# Designing a minibinder against thiamine phosphate synthase

The target is thiamine phosphate synthase from Bacteroidales.

Target sequence: MWRLIGITLPEHDNVQAEKERIISLLDSGYITYFHVRKPGFSYERMRQWLSLFGEEYRARMSLHDHHELAKTMNVGGIHLNERNKFPPLDANGLRLSCSCHSIHQIEEEKKGMDYLFLSPVFDSISKKGYRAGFTKEELMEASRKGIIDGKVVALSGVSEDRFEELKAVGFTSAALLGSLWN

Starting binder sequence: MATQAQFEAAGLTPEEQRRYTEAYRAKQRFYGRQLIAEHGPDAMPELIELFGDPDDLAAFLEELR

Backbone model:
């Protein structure tokens, strides 16, 4: 099944509009999981932001920061990154994900993750869609080898007009950021 | 890295322990390679901190040969 993951803007001017957008996308089933990526938020600001959502929505979210809030506020997952590199011991029951920037990294990290972002897949600089170390041929080969499988989520430069191209390469999932927040 | 005692205190099943360990060690290897790429021979203090356990660090360095 084609699975879409949403990513928040790091800041949003209108918290009510942001909330309504997230809820709408989750309720419609268009977005399966929503990644909360707000690197400038303090612990208390993140706690307050999360409290705007019912538990049923937080269960479908993944935190990029302040991972300790996942257990205390019943947030469904965590995402490992440069600021938060390692899984906490109390991560049982949580979805685990991370960002990868090479096929080799996917191979090395996939076994420990529920899913992984592979980026950049598309880049406005290239204008041809595949850039930064990923030719179409490299992606198709990785898919034929089973390295790109149901755990691997295409990220960067993804919009609806690219979905069929991604599926043809072998992706079953993509993450959306800019196209969700126009 | 968690010890067996820490795994037991956290209540992780053997499968959850294996998953945690797999994810943790993959990240140690990734960041260890990054440190070496950035600092070369000068990476050793940070590598010691990253791995903590001398046997884990030695195994990592052997993989790079």
């Amino acid at each position: 099944m084609w699975r879409l993951i949403g990513i928040t803007l790091p800041e949003h001017d209108n918290v009510q509009a942001e909330k309504e957008r997230i809820i709408s996308l989750l309720d419609s089933g268009y977005i399966t999981y929503f990644h909360v990526r707000k690197p400038g938020f303090s612990y208390e600001r993140m706690r307050q932001w999360l409290s705007l959502f019912g538990e049923e929505y937080r269960a479908r979210m993944s935190l990029h920061d302040h991972h300790e809030l996942a257990k205390t506020m019943n947030v469904g997952g965590i995402h490992l990154n440069e600021r938060n590199k390692f899984p906490p011991l109390d991560a049982n029951g949580l979805r685990l994900s991370c960002s990868c920037h090479s096929i080799h990294q996917i191979e090395e990290e996939k076994k420990g993750m529920d899913y992984l972002f592979l980026s950049p897949v598309f880049d406005s600089i290239s204008k041809k869609g595949y850039r930064a170390g990923f030719t179409k041929e490299e992606l198709m080969e990785a898919s034929r080898k089973g390295i790109i499988d149901g755990k691997v989520v295409a990220l960067s430069g993804v919009s609806e007009d690219r979905f069929e191209e991604l599926k043809a390469v072998g992706f079953t999932s993509a993450a959306l950021l800019g196209s969700l927040w126009n | 890295m968690a010890t067996q005692a820490q795994f037991e205190a956290a209540g992780l099943t053997p499968e959850e322990q294996r998953r945690y360990t797999e994810a943790y060690r993959a990240k140690q290897r990734f960041y260890g390679r990054q440190l070496i790429a950035e600092h070369g021979p000068d990476a050793m203090p940070e590598l010691i901190e990253l791995f903590g356990d001398p046997d884990d660090l030695a195994a990592f360095l052997e993989e790079l040969r």

All structures and effects on binding described here come from computation, and none has been measured.

## Around the target's F86 to L89 loop

The first candidate changes F to M at position 7, and predicted binding is much weaker. In the parent sequence, the best design so far, F7 sits in the first helix and rests against the target's L89. With methionine, the binder cannot be placed reliably. A flexible chain is probably a poor substitute for a broad, rigid ring on this leucine.

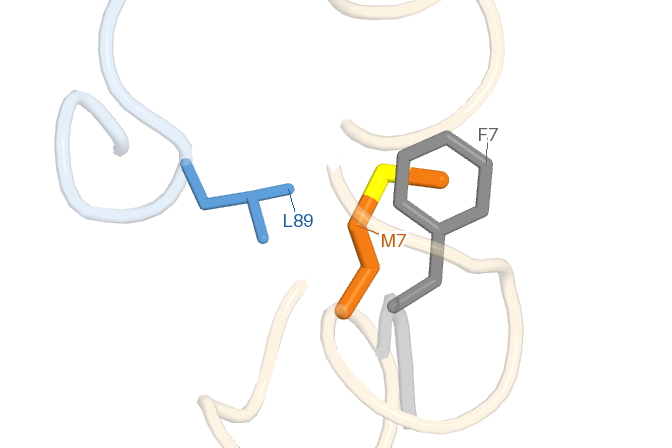
F to M at position 7, overlaid on the parent's pose by target L89, with the old side chain gray, the new one orange and target residues blue. In every panel, a dashed line is a polar contact in that particular model; a bond that most other predictions lack is treated as absent in the text.

Next comes A to M at position 23, which is inferior by the score. The alanine, in the binder's second helix, lies against target G112, and methionine reaches further, to P87, L96 and M113. Its neighbors adjust: binder R19 trades a backbone hydrogen bond at target L94 for one at G112, and binder Y24 loses target P87. The extra bulk may disturb a close fit despite adding hydrophobic contact.

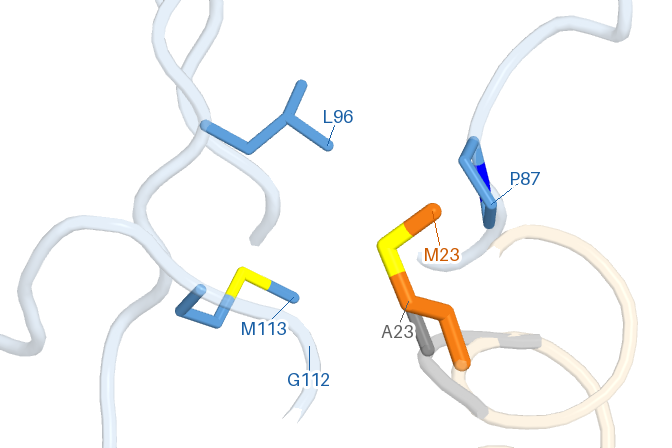
A to M at position 23, with target P87, L96, G112 and M113.

The third candidate combines F to A at position 7, L to N at 12, Y to M at 24 and K to L at 27. Predicted affinity is lower. The binder adopts a different pose, in which none of the edited residues holds a steady contact. The losses include binder Y24's packing against target F86 and P87, and binder K27's salt bridge to target E109. No single edit can be blamed.

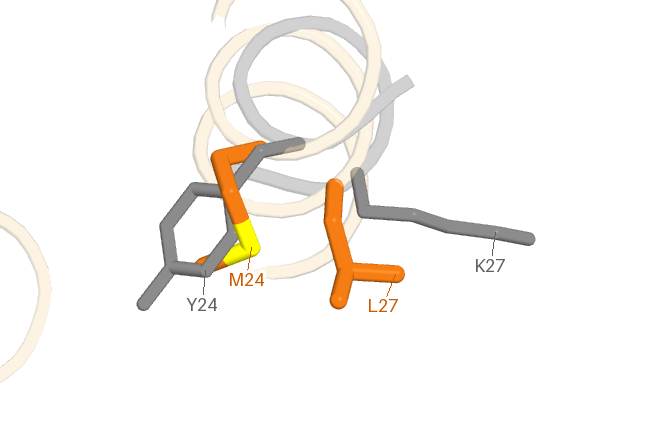
K to L at position 27 and Y to M at 24, with the old binder laid onto the new pose and no target residue near enough to draw.

Changing Y to V at position 20 is expected to reduce affinity sharply. The binder's tyrosine spreads across target P87, P88 and L89, whereas the valine variant has no dependable pose. Aromatic rings stack well on prolines, and valine is probably too short to cover this stretch.

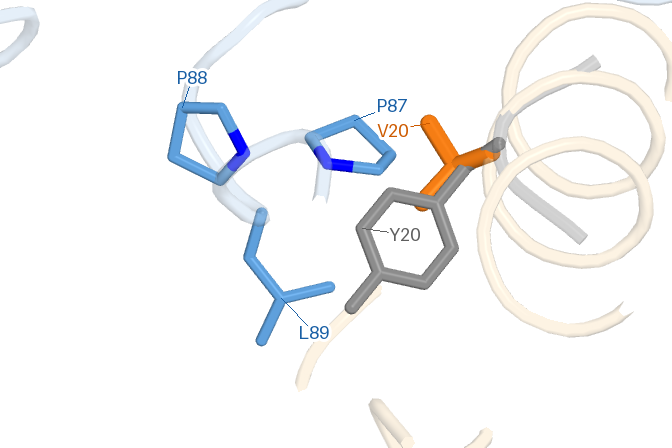
Y to V at position 20, overlaid on the parent's pose with target P87, P88 and L89.

## Along the binder's second helix

With R to W at position 19, the candidate is far inferior by the score. The binder's arginine donates a hydrogen bond to the backbone of target L94, leans on L96 and forms a salt bridge with D114. Tryptophan leaves the binding mode uncertain. It offers hydrophobic surface, but the site appears to need a slender chain with a charged tip.

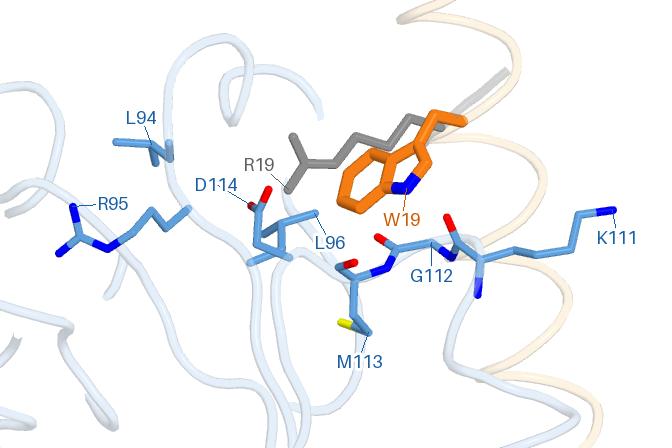
R to W at position 19, overlaid on the parent's pose with target L94, L96, G112 and D114.

The next candidate carries A to E at position 2, E to N at 16, Q to R at 28 and R to H at 29, and its predicted binding is weaker. Binder R28 keeps the contact with target F86, but N16 only grazes G93 where the glutamate rested on N92. Binder positions 2, 7 and 20 all lose their packing against target L89. Uncovering that leucine plausibly explains the decline, though the edit responsible is unclear.

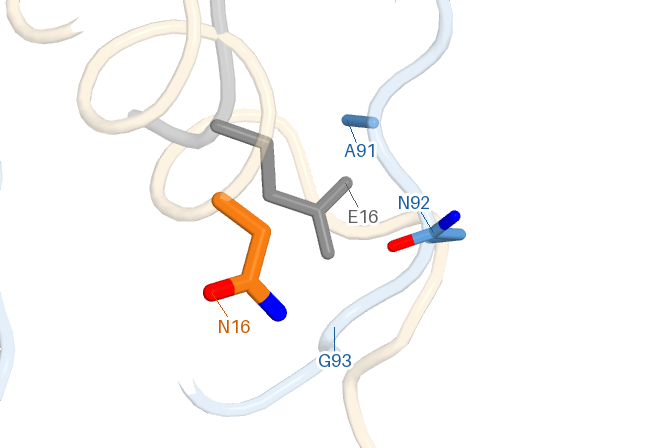
E to N at position 16, with target A91, N92 and G93.

Q to E at position 6, A to H at 26, K to R at 27 and F to R at 30 together leave predicted affinity about the same. Both new arginines form salt bridges with target E109, and binder H26 hydrogen-bonds to it. Binder R27 also bonds to the backbone of target K85, and binder R30 to Q105. Meanwhile, binder R19 loses its links to target L94 and D114. Gains and losses may cancel, and the parent sequence is kept.

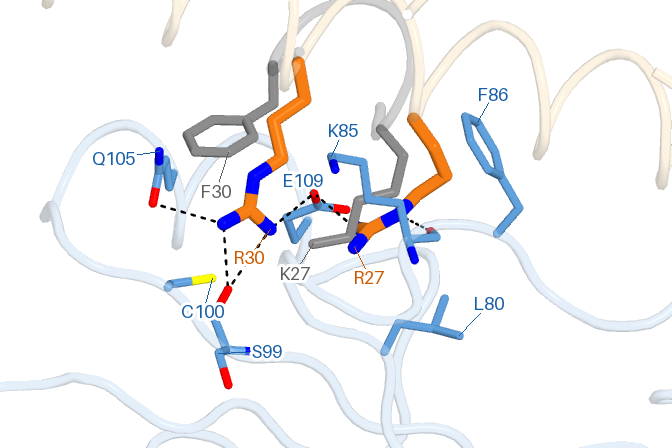
K to R at position 27 and F to R at 30, with target K85, F86, Q105 and E109.

For R to H at position 19, predicted affinity is much lower. No trustworthy complex replaces the one in which arginine joins target L94, L96 and D114. Histidine is shorter and mostly uncharged at neutral pH, so, like tryptophan, it probably cannot supply the salt bridge.

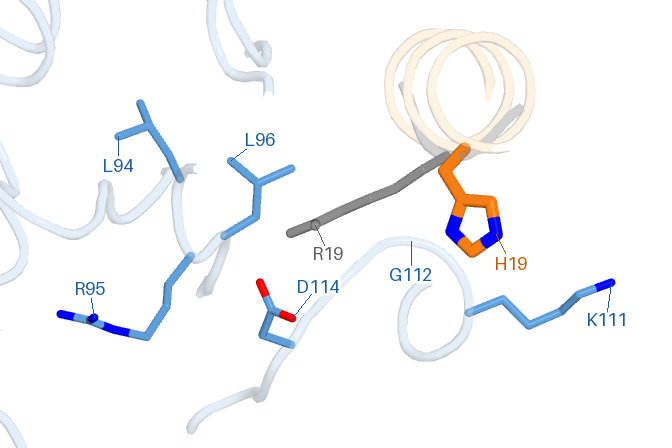
R to H at position 19, overlaid on the parent's pose with target L94, L96 and D114.

The ninth candidate brings together R to W at position 19, K to Y at 27, F to P at 30 and Y to K at 31. It is inferior by the score, and its placement is unresolved. The edits remove the binder's charged partners for target D114 and E109, along with the rings that meet Q105, E82 and K85. Proline also tends to break helices. The tryptophan is unfavorable alone, so little can be concluded about the others.

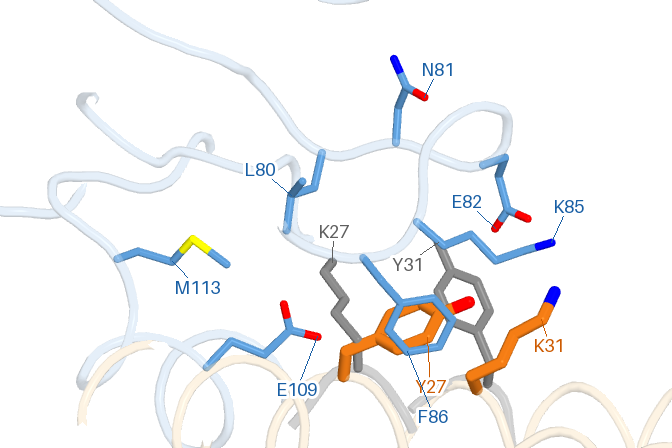
K to Y at position 27 and Y to K at 31, overlaid on the parent's pose with target E82, K85, F86 and E109.

Predicted binding is far weaker with A to I at position 2, R to K at 19, Y to G at 24 and R to V at 29. No convincing pose emerges. Lysine keeps the charge facing target D114 but lacks arginine's forked hydrogen-bonding tip, while glycine removes the ring on target F86 and P87 and may loosen the helix. Either could matter.

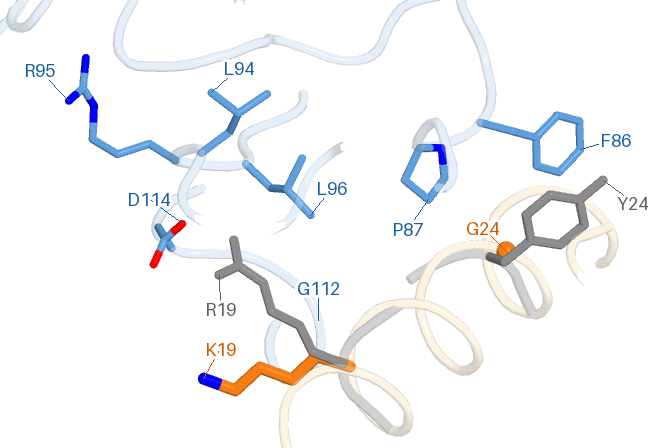
R to K at position 19 and Y to G at 24, overlaid on the parent's pose with target F86, P87, L94 and D114.

Another candidate joins F to M at position 7, E to A at 22, Q to L at 28 and Y to F at 31. It is expected to reduce affinity greatly. The original residues meet the target at L89, K111 and G112, F86, and E82 and K85, respectively, but the new contacts cannot be read reliably. Methionine at position 7 is very costly alone and could mask whatever the other edits do.

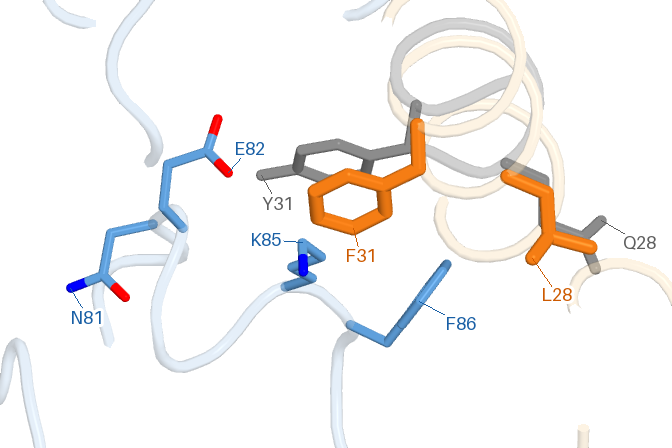
Y to F at position 31 and Q to L at 28, overlaid on the parent's pose with target E82, K85 and F86.

With A to F at position 2, R to Q at 19, A to I at 23 and R to E at 33, predicted affinity is again much lower, and the pose is undetermined. Glutamine cannot form a salt bridge to target D114, and isoleucine may crowd G112. Binder R33 pairs with target E108, so a glutamate there could turn attraction into repulsion. These possible causes cannot be separated.

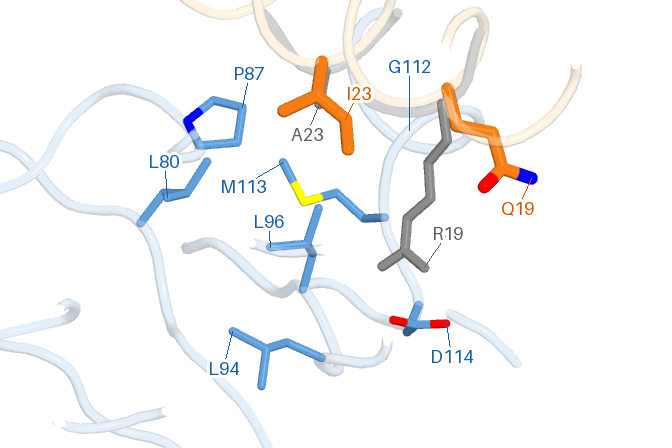
R to Q at position 19 and A to I at 23, overlaid on the parent's pose with target P87, L96, G112 and D114.

## The target's H104 to G112 helix and the adjoining loop

A to I at position 26 gives weaker predicted binding. Both side chains rest on target E109, while binder E22 gains a salt bridge to K111 and loses contact with G112. These small shifts do not explain the result. Size alone is a doubtful cause, since histidine is accommodated here in an earlier combination, but a branched, nonpolar group may sit poorly against the glutamate.

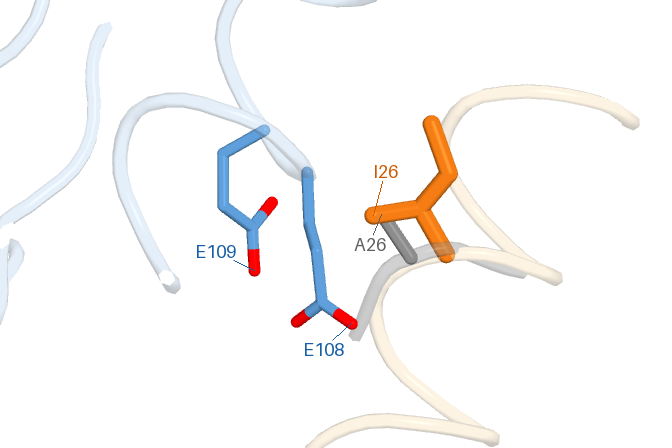
A to I at position 26, with target E108 and E109.

E to A at position 22, now on its own, is superior by the score. Alanine keeps the contact with target K111 and gives up G112, which binder R19 now touches. Binder L12 also settles against target N92. In the parent sequence the glutamate forms no salt bridge, so removing its charge near the target's acidic E108 may allow a more comfortable fit. This candidate becomes the parent sequence.

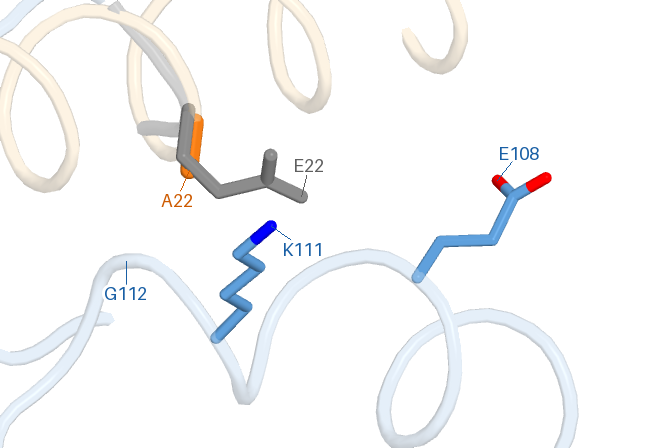
E to A at position 22, with target E108, K111 and G112.

On that background, Q to W at position 6, L to I at 12, Y to H at 20 and Q to N at 34 make predicted binding much weaker. The binder finds no well-defined position. Its Q6 and Q34 only brush the target, whereas L12 rests on N92 and Y20 covers P87 to L89. The smaller, more polar histidine is a reasonable suspect, given the valine result, but it is not tested alone.

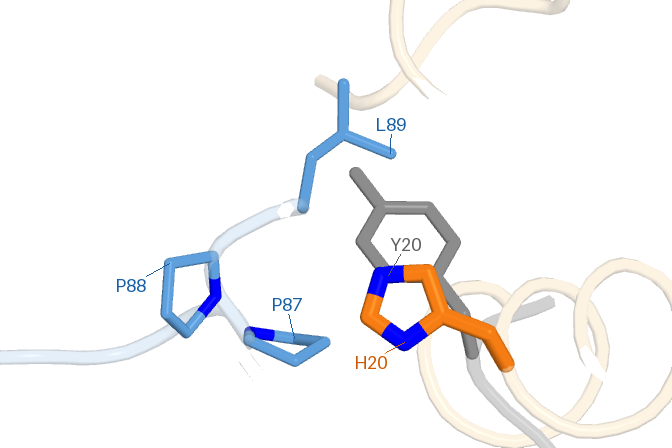
Y to H at position 20, overlaid on the parent's pose with target P87, P88 and L89.

The candidate with L to M at position 12, A to S at 26, Q to I at 28 and Y to L at 31 is markedly inferior by the score. The replaced residues touch target N92, E109, F86, and E82 and K85, respectively, and no credible arrangement emerges without them. Losing the ring at position 31 may contribute, as may the lower helix propensity of serine and isoleucine.

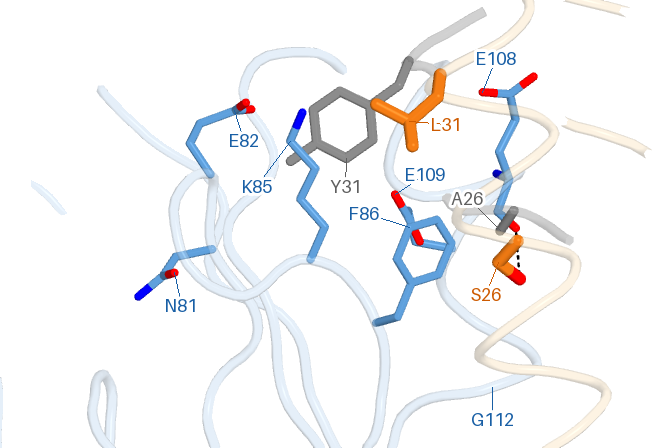
Y to L at position 31 and A to S at 26, overlaid on the parent's pose with target E82, K85, E108 and E109.

A to G at position 26, K to R at 27, F to H at 30 and Y to F at 31 are together expected to enhance affinity. Binder R27 keeps the salt bridge to target E109 and the packing on L80 and F86. It loses C98 but adds hydrogen bonds to the backbone of N81 and K85. Binder H30 hydrogen-bonds to target Q105, F31 still lies against E82 and K85, and G26 makes only glancing contact. Binder R33 also gains a hydrogen bond to target H104.

The added polar links may underlie the gain, but the credit belongs to the set, especially since R27 also appears in a candidate with no net change. All of these edits are carried forward.

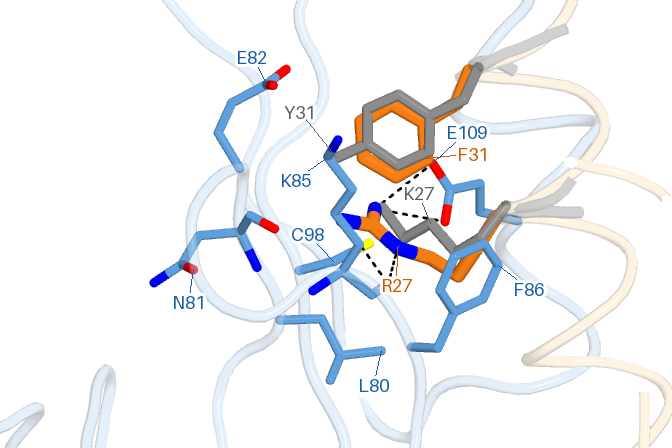
K to R at position 27 and Y to F at 31, with target L80, N81, E82, K85, F86 and E109.

## What the target wants from a binder

That last candidate is the best overall. It differs from the start by A22, G26, R27, H30 and F31, its interface is modelled with confidence, and its predicted binding is far stronger.

Final binder sequence: MATQAQFEAAGLTPEEQRRYTAAYRGRQRHFGRQLIAEHGPDAMPELIELFGDPDDLAAFLEELR

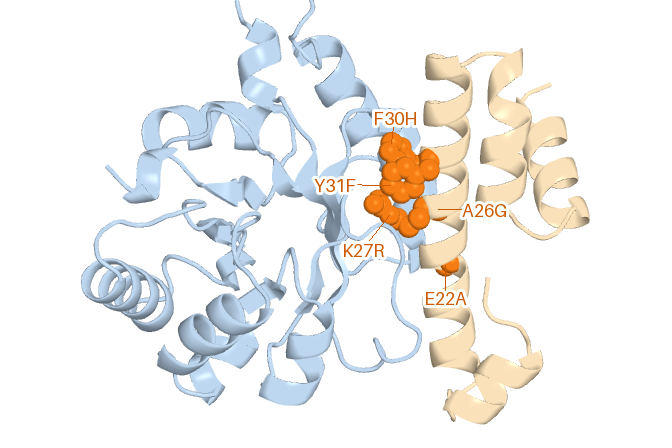
The final complex, with the target pale blue, the binder pale orange and side chains that differ from the start shown as orange spheres.

The predictions favor aromatic cover for the target's F86 to L89 loop. Binder F7 and Y20 have the clearest support, since a single replacement of either is very costly. Binder Y24 and F31 extend that cover toward target E82, although they are tested only in combinations.

They also favor positive charges facing the target's acidic residues. Binder R19 is the best established, linking D114 to the backbone of A91 and L94. Binder R27 pairs with target E109 and R33 with E108, while H30 provides a polar partner for Q105.

Where the binder's second helix lies against the target's E109 to G112, the predictions favor small residues: alanine at positions 22 and 23, and alanine or, within the final set, glycine at 26. They argue against glutamate at 22, methionine at 23, isoleucine at 26, any tested replacement of R19, and edits that leave the target's L89 uncovered.